# Editing a nanobody against serine acetyltransferase

The target is a serine acetyltransferase from Bacillota, an enzyme that acetylates serine on the way to cysteine. The binder is a nanobody with three variable loops, CDR1, CDR2 and CDR3. All structures and binding effects described here are inferred by computation, and none has been observed experimentally.

Target sequence: MGCCDFIKADLYRYCGNTRIKDFIKQYLTAEGFRFSVWLRICCFAKKKIYTKYTIFPVALVFFKHYKYKYGYDISYNADIGPGLLIFHISNIVLAPKKVGKNMTISQGCTVGMVIKDGIKEFPIIGDNVYMAPGSKIIGGITVGNNVAVGTNCVLNKSVADDAVVVGIPGRVISYKGAKEYVNNSI

Starting nanobody: QVQLQESGGGLVQAGGSLRLSCTVSGRTFTVGILGWFRQAAGKGREFVAAMIWLHGDTYHTDSVKGRFTISKDSAKNTMYLQMNSLKPEDTAVYYCAHRLRSSMPFTPETFDNWGQGTQVTVSS

A model of the two together, with the target as the first chain:
């Protein structure tokens, strides 16, 4: 998948469509989508020598601007699948080892590492994961596909596909999945 | 628990190819890492290759890099090890294994569940 394919997939998550008028509308009205556009441009432009010294420096300025303006601590080097949806601004840390497609994340969420015996361990996250406001996924754990992490939940243990996790520490309360929370999935 | 069953071992001449299969069952096998280890006669188990099931990312020990390919068939709950350009030094019992921990290193003591093993013999 190329840069355009990722941006179209992200756009689809916001509005269920990928027409040019939909791109313009969402870019002008949705902070999360606007940020993800520059996130994707930086990620791809850095990979090729020709774009690395031309497009990438310009894109990096816009990326850093929106990163700081909206409070999205997400690296363009992070391995984040297509269809990223960010509901609200501010206080987001998304630093996985890898996250699959259709990631849905809201304000106050953290995906981050834990240091164990001097080694940084980052989460591996599957497809169609929903992180409710304030939820945390931390450490060298694996989160399966179609998992919903409840409001303010702190998930620090691996969970299987379709888990619904709540509480501090996170505990599985059902296996009904995240389908109701992950809309316009690809 | 996760259950693992290897198959596909046998006798092959040097330079030949073999494909090992590992059929996996259990609720948590799709979470974590599946790996291949091997044990030559009189030696300990050594890491060969591993795969993160969710995303299909793969890792190989240096001695098999470029010759062995790890893959999966999600519909059959099966992991494969395609072994090409086999050498007599590849002769061993091959085990598949599973663990929940996602971080390196891939050592035998970090894996929780093991198959019974399948013999691979490479003749010169």
């Amino acid at each position: 998948m190329g840069c355009c394919d990722f941006i179209k997939a992200d756009l689809y998550r916001y509005c269920g469509n990928t027409r040019i008028k939909d791109f313009i509308k969402q870019y002008l009205t949705a902070e999360g989508f606007r940020f993800s556009v520059w996130l994707r441009i930086c990620c791809f432009a850095k990979k090729k020598i020709y774009t690395k010294y031309t497009i990438f420096p310009v894109a990096l300025v816009f990326f850093k601007h929106y990163k700081y303006k909206y409070g999205y601590d997400i690296s363009y080097n992070a391995d984040i699948g297509p269809g990223l949806l960010i509901f609200h601004i501010s206080n987001i840390v998304l630093a996985p080892k890898k996250v699959g497609k259709n990631m849905t994340i809201s304000q106050g969420c953290t995906v981050g590492m834990v240091i164990k015996d001097g080694i940084k361990e980052f989460p591996i996250i599957g497809d169609n994961v929903y992180m409710a406001p304030g939820s945390k996924i931390i450490g060298g754990i694996t989160v399966g596909n179609n998992v919903a992490v409840g409001t303010n939940c702190v998930l620090n243990k691996s969970v299987a596909d379709d888990a619904v996790v709540v509480g501090i520490p996170g505990r599985v309360i059902s296996y009904k999945g995240a389908k109701e929370y992950v809309n316009n999935s690809i | 628990q996760v259950q693992l069953q290897e198959s596909g071992g046998g006798l092959v001449q040097a330079g030949g190819s073999l494909r090992l299969s590992c059929t996996v069952s259990g609720r948590t096998f799709t979470v974590g890492i599946l790996g291949w280890f091997r044990q030559a006669a009189g030696k300990g188990r050594e890491f060969v290759a591993a795969m993160i099931w969710l995303h299909g990312d793969t890792y190989h020990t240096d001695s098999v890099k470029g010759r062995f390919t790890i893959s999966k068939d999600s519909a059959k709950n099966t992991m494969y090890l395609q072994m090409n350009s086999l050498k007599p030094e590849d002769t061993a019992v091959y085990y598949c294994a599973h663990r929940l921990r996602s971080s390196m290193p891939f050592t035998p003591e970090t894996f929780d569940n093991w198959g019974q093993g399948t013999q691979v013999t490479v003749s010169s």

Residues are numbered sequentially along each chain, without an antibody numbering scheme. The site on the target is mostly loops, including K97–G100, F122–D127, G139–N145 and S158–D161, with K116, I119 and E121 on strands. It mixes hydrophobic side chains, charges and glycines.

Every edit is in the nanobody, and each variant is compared with the parent, the best design up to that point. The first parent is the starting nanobody, which cannot be placed on the target with confidence.

1. L100→P, in CDR3, is predicted to bind worse. Proline restricts the backbone and removes an amide hydrogen, which can be costly in a binding loop. Neither design has a reliable pose, however, so no particular contact can be blamed. The edit is dropped.

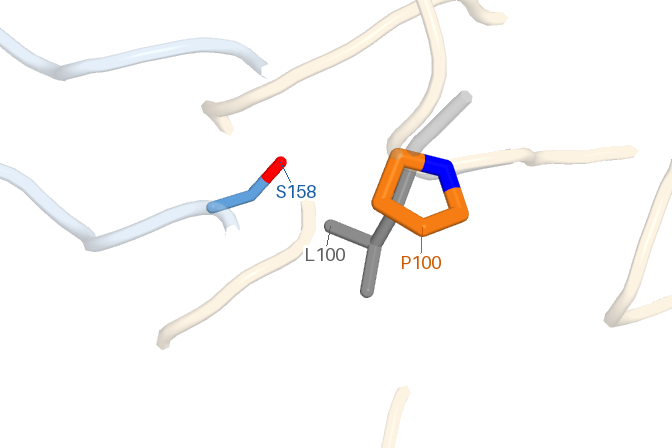
The L100→P edit near target S158, with the old side chain in gray, the new one in orange and target residues in blue. Only one of the repeated predictions is pictured each time, with dashes for its possible hydrogen bonds; the discussion ignores those that don't recur across predictions.

2. L54→I, in CDR2, is predicted to be harmless but no help. The variant does take up a pose, with I54 resting against the target's I124, a natural pairing of hydrophobic side chains. That contact brings no overall gain, and the parent stays.

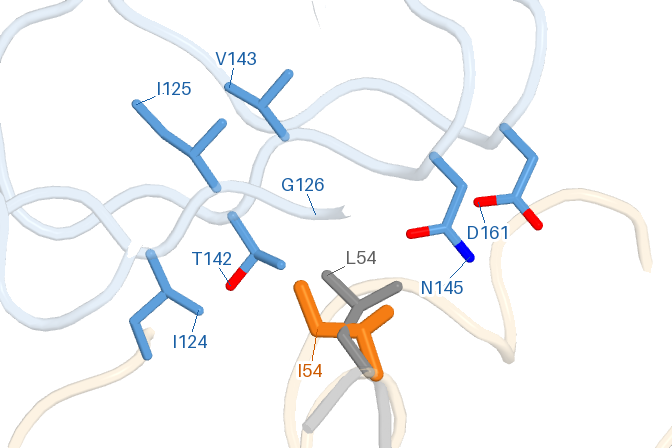
The L54→I edit with target I124, I125, G126, T142, V143, N145 and D161.

3. The pair T28→R/L54→K is computed to be unfavorable. It adds long, positively charged side chains to CDR1 and CDR2. The pose remains uncertain, so the contacts offer no explanation, and the cost cannot be assigned to either edit. Neither is kept.

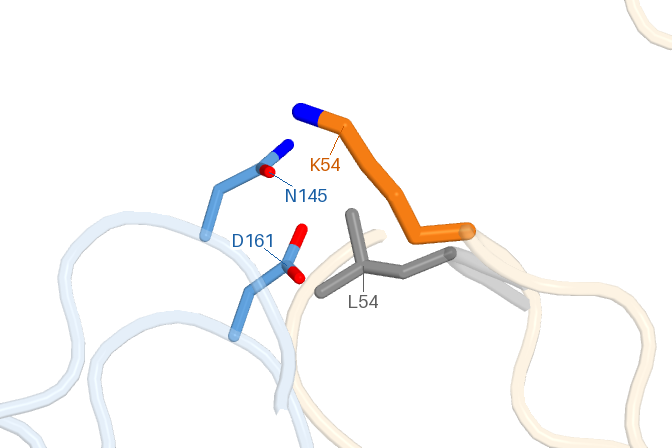
The L54→K edit near target N145 and D161, with the old binder laid onto the new pose.

4. With L54→Y, the nanobody is predicted to bind worse. Tyrosine puts a large ring and a hydroxyl in place of leucine's branched hydrocarbon. The ring may be hard to accommodate, but without a dependable pose that is only a guess. The starting design remains the parent.

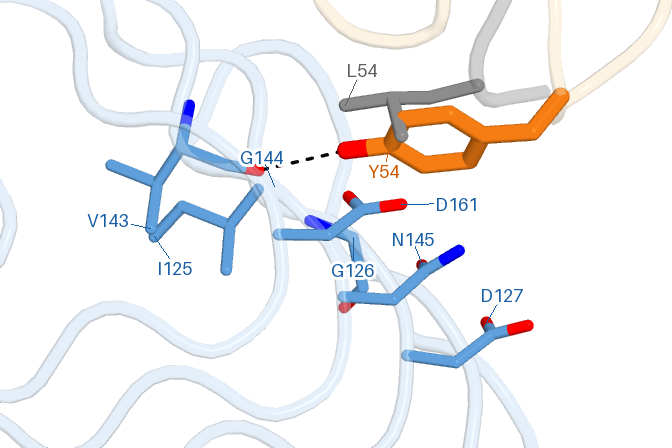
The L54→Y edit with target I125–D127, V143–N145 and D161.

5. L54→Q/H55→F, at neighboring CDR2 positions, is predicted to bind far better. A defined interface now appears. Q54 hydrogen-bonds to the backbone of the target's V143, while F55 lies against target K98, G100, I124, I125 and G126. Glycines leave room for a flat ring to approach the backbone, and the isoleucines and the lysine's hydrocarbon stem offer nonpolar surface, so phenylalanine plausibly suits this patch. The edits arrive together and share the credit. This variant becomes the parent.

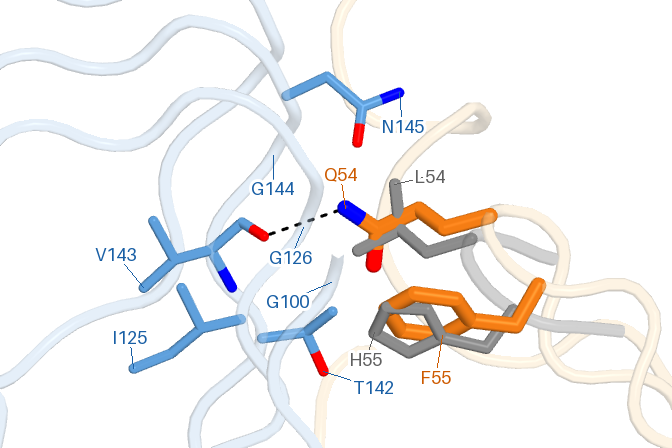
The L54→Q/H55→F edits with target G100, I125, G126 and T142–N145.

6. S102→Y, in CDR3, is predicted to be very harmful. In the parent, S102 nestles against the target's I124 and G140, hydrogen-bonds to the backbone of target F122, and makes a backbone-to-backbone hydrogen bond with G140. With tyrosine, the pose is no longer reliable. Chains that run this close together probably leave no room for a ring, and serine stays.

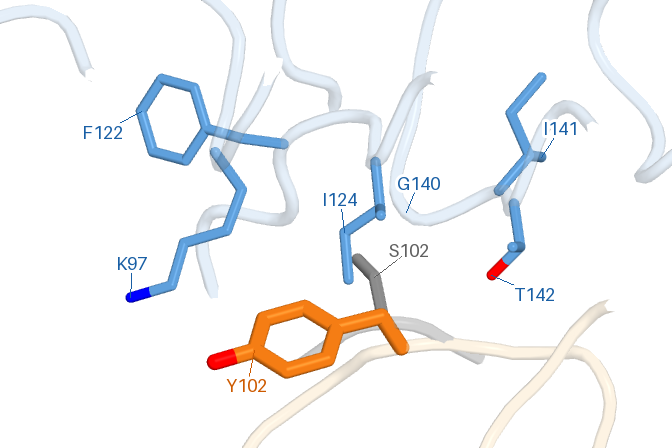
The S102→Y edit with target K97, F122, I124 and G140–T142.

7. The single edit F55→S is computed to be strongly unfavorable. The parent's ring covers the target patch formed by K98, G100 and I124–G126, and with serine in its place the nanobody has no trustworthy pose. Serine is presumably too small and polar to cover that surface. Q54 is still present, so it is evidently not enough to hold the modelled interface. F55 is retained.

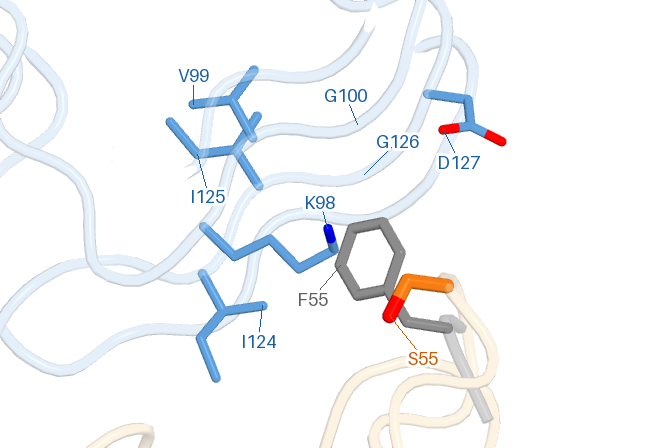
The F55→S edit with target K98–G100 and I124–D127.

8. S102→R is predicted to bind much worse. The pose becomes uncertain, and with it the serine's hydrogen bonds to target F122 and G140. Arginine can donate hydrogen bonds and might seem a good partner for the target's nearby E121, but it is long. Since tyrosine and arginine differ so much chemically, their shared bulk is the likelier problem. The parent is unchanged.

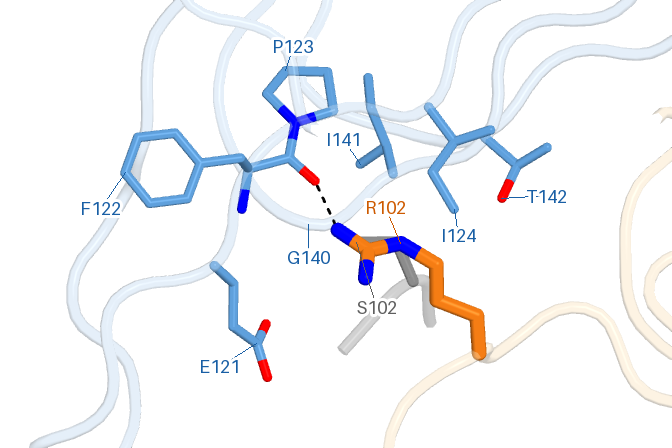
The S102→R edit with target E121–I124 and G140–T142.

9. Together, R27→M/I52→T are predicted to be very harmful. In CDR1, R27 touches the target's Y175, whereas methionine finds no lasting partner. In CDR2, I52 sits against the target's I124, which the shorter, more polar threonine only grazes. Weaker packing at either place could account for the loss, and this variant cannot separate them. Both edits are discarded.

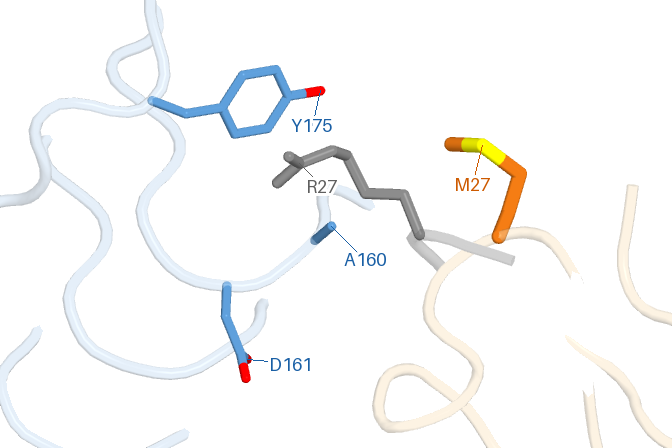
The R27→M edit with target A160, D161 and Y175.

10. The variant T30→S/F55→H is predicted to bind worse. In CDR1, T30 hydrogen-bonds to the target's D161, while serine makes only slight contact. H55 still meets target K98 and G126 and adds a hydrogen bond to the backbone of I125, but lacks the phenylalanine's packing against G100, I124 and I125. A smaller, polar ring may cover this patch less well, though the change at position 30 could also contribute. The variant is set aside.

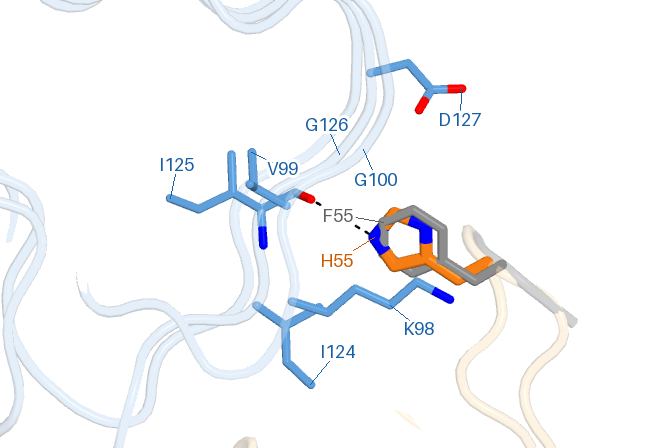
The F55→H edit with target K98–G100 and I124–D127.

11. R27→H/I52→Y is computed to be highly unfavorable. The parent's R27 meets target Y175 and its I52 meets target I124, but the variant cannot be placed reliably. Tyrosine may crowd a space that isoleucine fits. As in variant 9, both positions change at once, so their separate importance is unresolved. R27 and I52 stay.

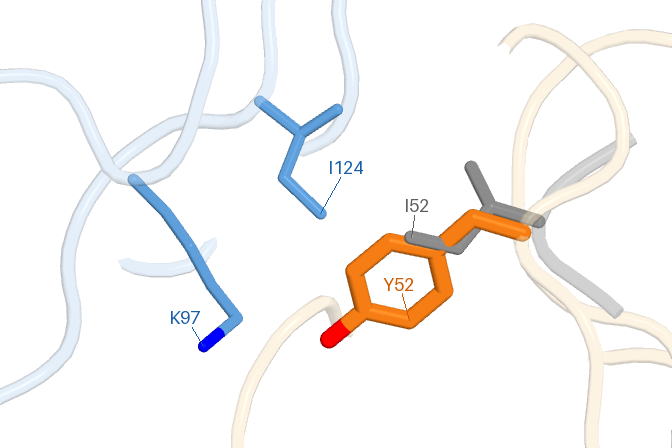
The I52→Y edit with target K97 and I124.

12. T30→S/P105→K is predicted to bind much better. S30 again gives up the hydrogen bond to target D161 and only brushes it. In CDR3, P105 has no consistent contact, whereas K105 rests against the target's I119, and the binder's M104 gains contact with target K97. Lysine's long stem suits an isoleucine neighbor, and removing proline may let the loop settle differently. The new contacts point toward position 105, but neither edit is tested alone. Both pass into the new parent.

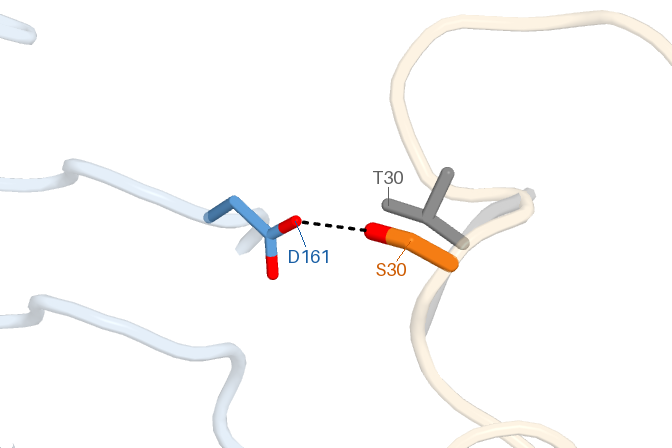
The T30→S edit beside target D161.

13. The combination V31→N/L100→T is computed to be about neutral. In CDR1, N31 keeps valine's contact with target T142, reaches G144 and hydrogen-bonds to the backbone of V159. In CDR3, T100 keeps leucine's contacts with target T142 and S158 and adds hydrogen bonds to both. Meanwhile, the binder's R101 loses its packing against target E121. That loss, or the cost of stripping water from polar groups, may cancel the gains. Extra hydrogen bonds need not improve a design, and the parent stands.

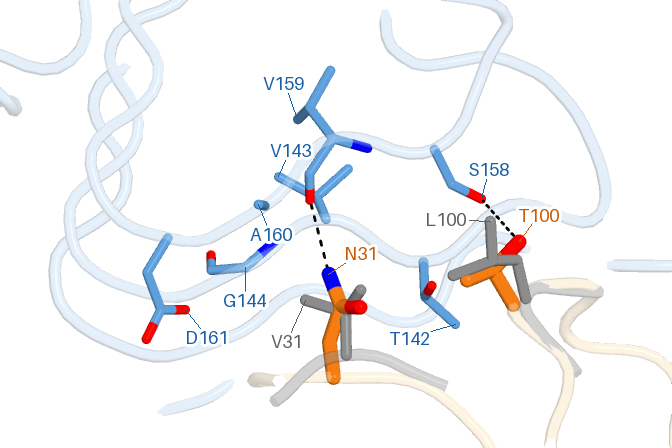
The V31→N/L100→T edits with target T142–G144 and S158–D161.

14. R101→K/S102→R, both in CDR3, is predicted to bind far worse. The parent's R101 forms salt bridges with the target's D117 and E121 and lies against K116 despite their like charges. The variant has no dependable pose. S102→R alone had a similar effect in variant 8, so crowding at position 102 could explain this result, leaving open whether lysine would serve at 101. Neither edit is carried forward.

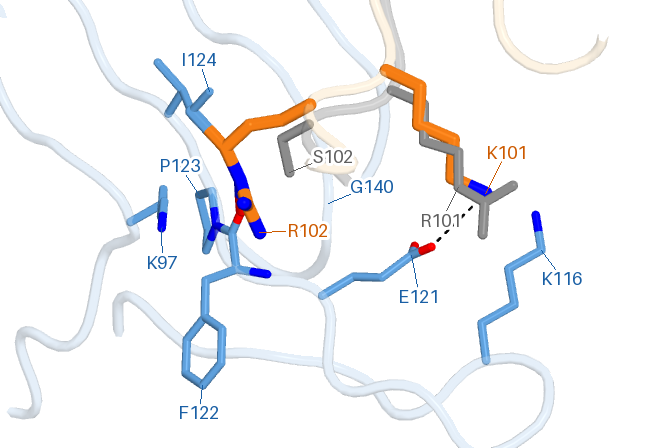
The R101→K/S102→R edits with target K97, K116, E121–I124 and G140.

15. Q54→T/S102→T is computed to be unfavorable. In this parent, Q54 only skims the target's I124–G126 and V143–N145, and threonine skims just G126 and N145. T102 preserves the serine's hydrogen bonds to target F122 and G140 and adds contact with I141, while the binder's R27 gains contact with target A160. These contacts do not readily explain the decline. Shorter reach at 54 or a tight fit for the extra methyl at 102 could be responsible. The parent is retained.

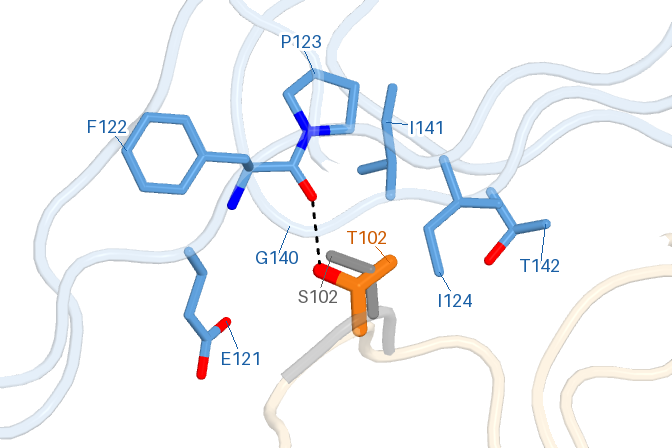
The S102→T edit with target E121–I124 and G140–T142.

16. G32→V, in CDR1, is predicted to be helpful. Glycine lightly touches the target's T142, and valine itself makes no persistent contact. The gains come from its neighbors in the binder: F29 now meets target V159 and A160, and V31 reaches target I124. Valine allows fewer backbone conformations than glycine, so it may hold CDR1 in a shape that presents these hydrophobic side chains better. This variant becomes the parent.

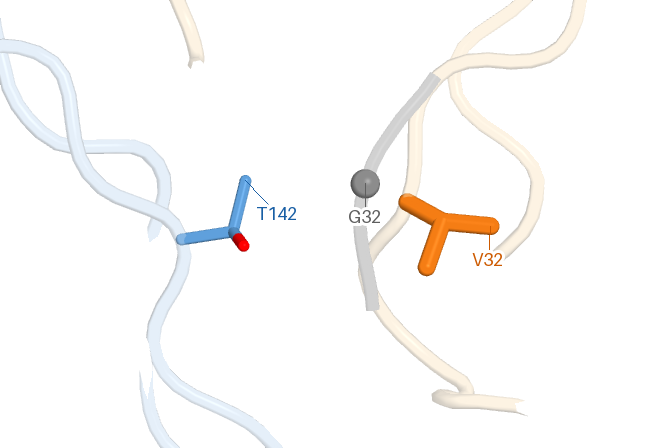
The G32→V edit near target T142.

17. F29→Y/V31→H, both in CDR1, is predicted to be very harmful. Y29 keeps contact with target A160 but loses V159. H31 still touches target T142 and G144, but loses valine's contacts with I124 and V143 and its backbone hydrogen bond to T142. Elsewhere, the binder's F55 loses target G126, and its L100 loses a backbone hydrogen bond to target S158. The larger, more polar side chains may shift the whole nanobody, though their separate effects are unknown. Both are rejected.

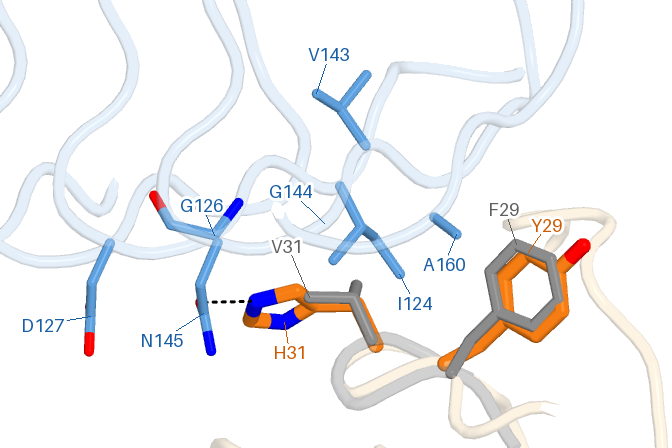
The F29→Y/V31→H edits with target I124, G126, D127, V143–N145 and A160.

The best design overall is variant 16, which carries T30→S/G32→V/L54→Q/H55→F/P105→K. It is predicted to bind far better than the starting nanobody, and its interface is modelled with confidence.

Final nanobody: QVQLQESGGGLVQAGGSLRLSCTVSGRTFSVVILGWFRQAAGKGREFVAAMIWQFGDTYHTDSVKGRFTISKDSAKNTMYLQMNSLKPEDTAVYYCAHRLRSSMKFTPETFDNWGQGTQVTVSS

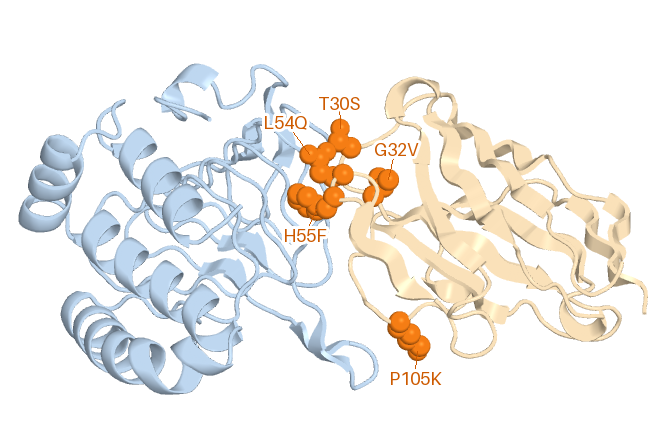
The whole final complex, with the target in pale blue, the binder in pale orange and side chains that differ from the start as orange spheres.

The predictions favor a binder that gathers nonpolar side chains around the target's I124. The binder's V31, I52 and F55 all touch it, and F55 extends over target K98, G100, I125 and G126. Position 55 appears to need a broad hydrophobic ring, while compact branched side chains suit 31 and 52, although the polar pair N31/T100 was tolerated in an earlier parent. F29 covers target V159 and A160, apparently helped by valine at binder position 32.

In CDR3, the predictions favor a close approach to the target's backbone. L100 pairs its backbone with that of target T142, and the small S102 hydrogen-bonds to the backbone of target F122, G140 and I141. R101 supplies a positive charge for target E121, which S103 also hydrogen-bonds, while the long side chains of M104 and K105 lie against target K97 and I119, respectively.

Polar partners complete the modelled interface. The binder's D57 forms a salt bridge with target K98, despite lying near target D79. In the final model, S30 hydrogen-bonds to target D161 and Q54 to target D127 and N145, though these bonds vary between models and are less certain.

The predictions argue most clearly against bulk at binder position 102 and a small polar residue at 55. They also disfavor replacing R27 and I52 together, or putting polar rings at both 29 and 31. Above all, they favor preserving the nonpolar cover around the target's I124 and the close fit of CDR3.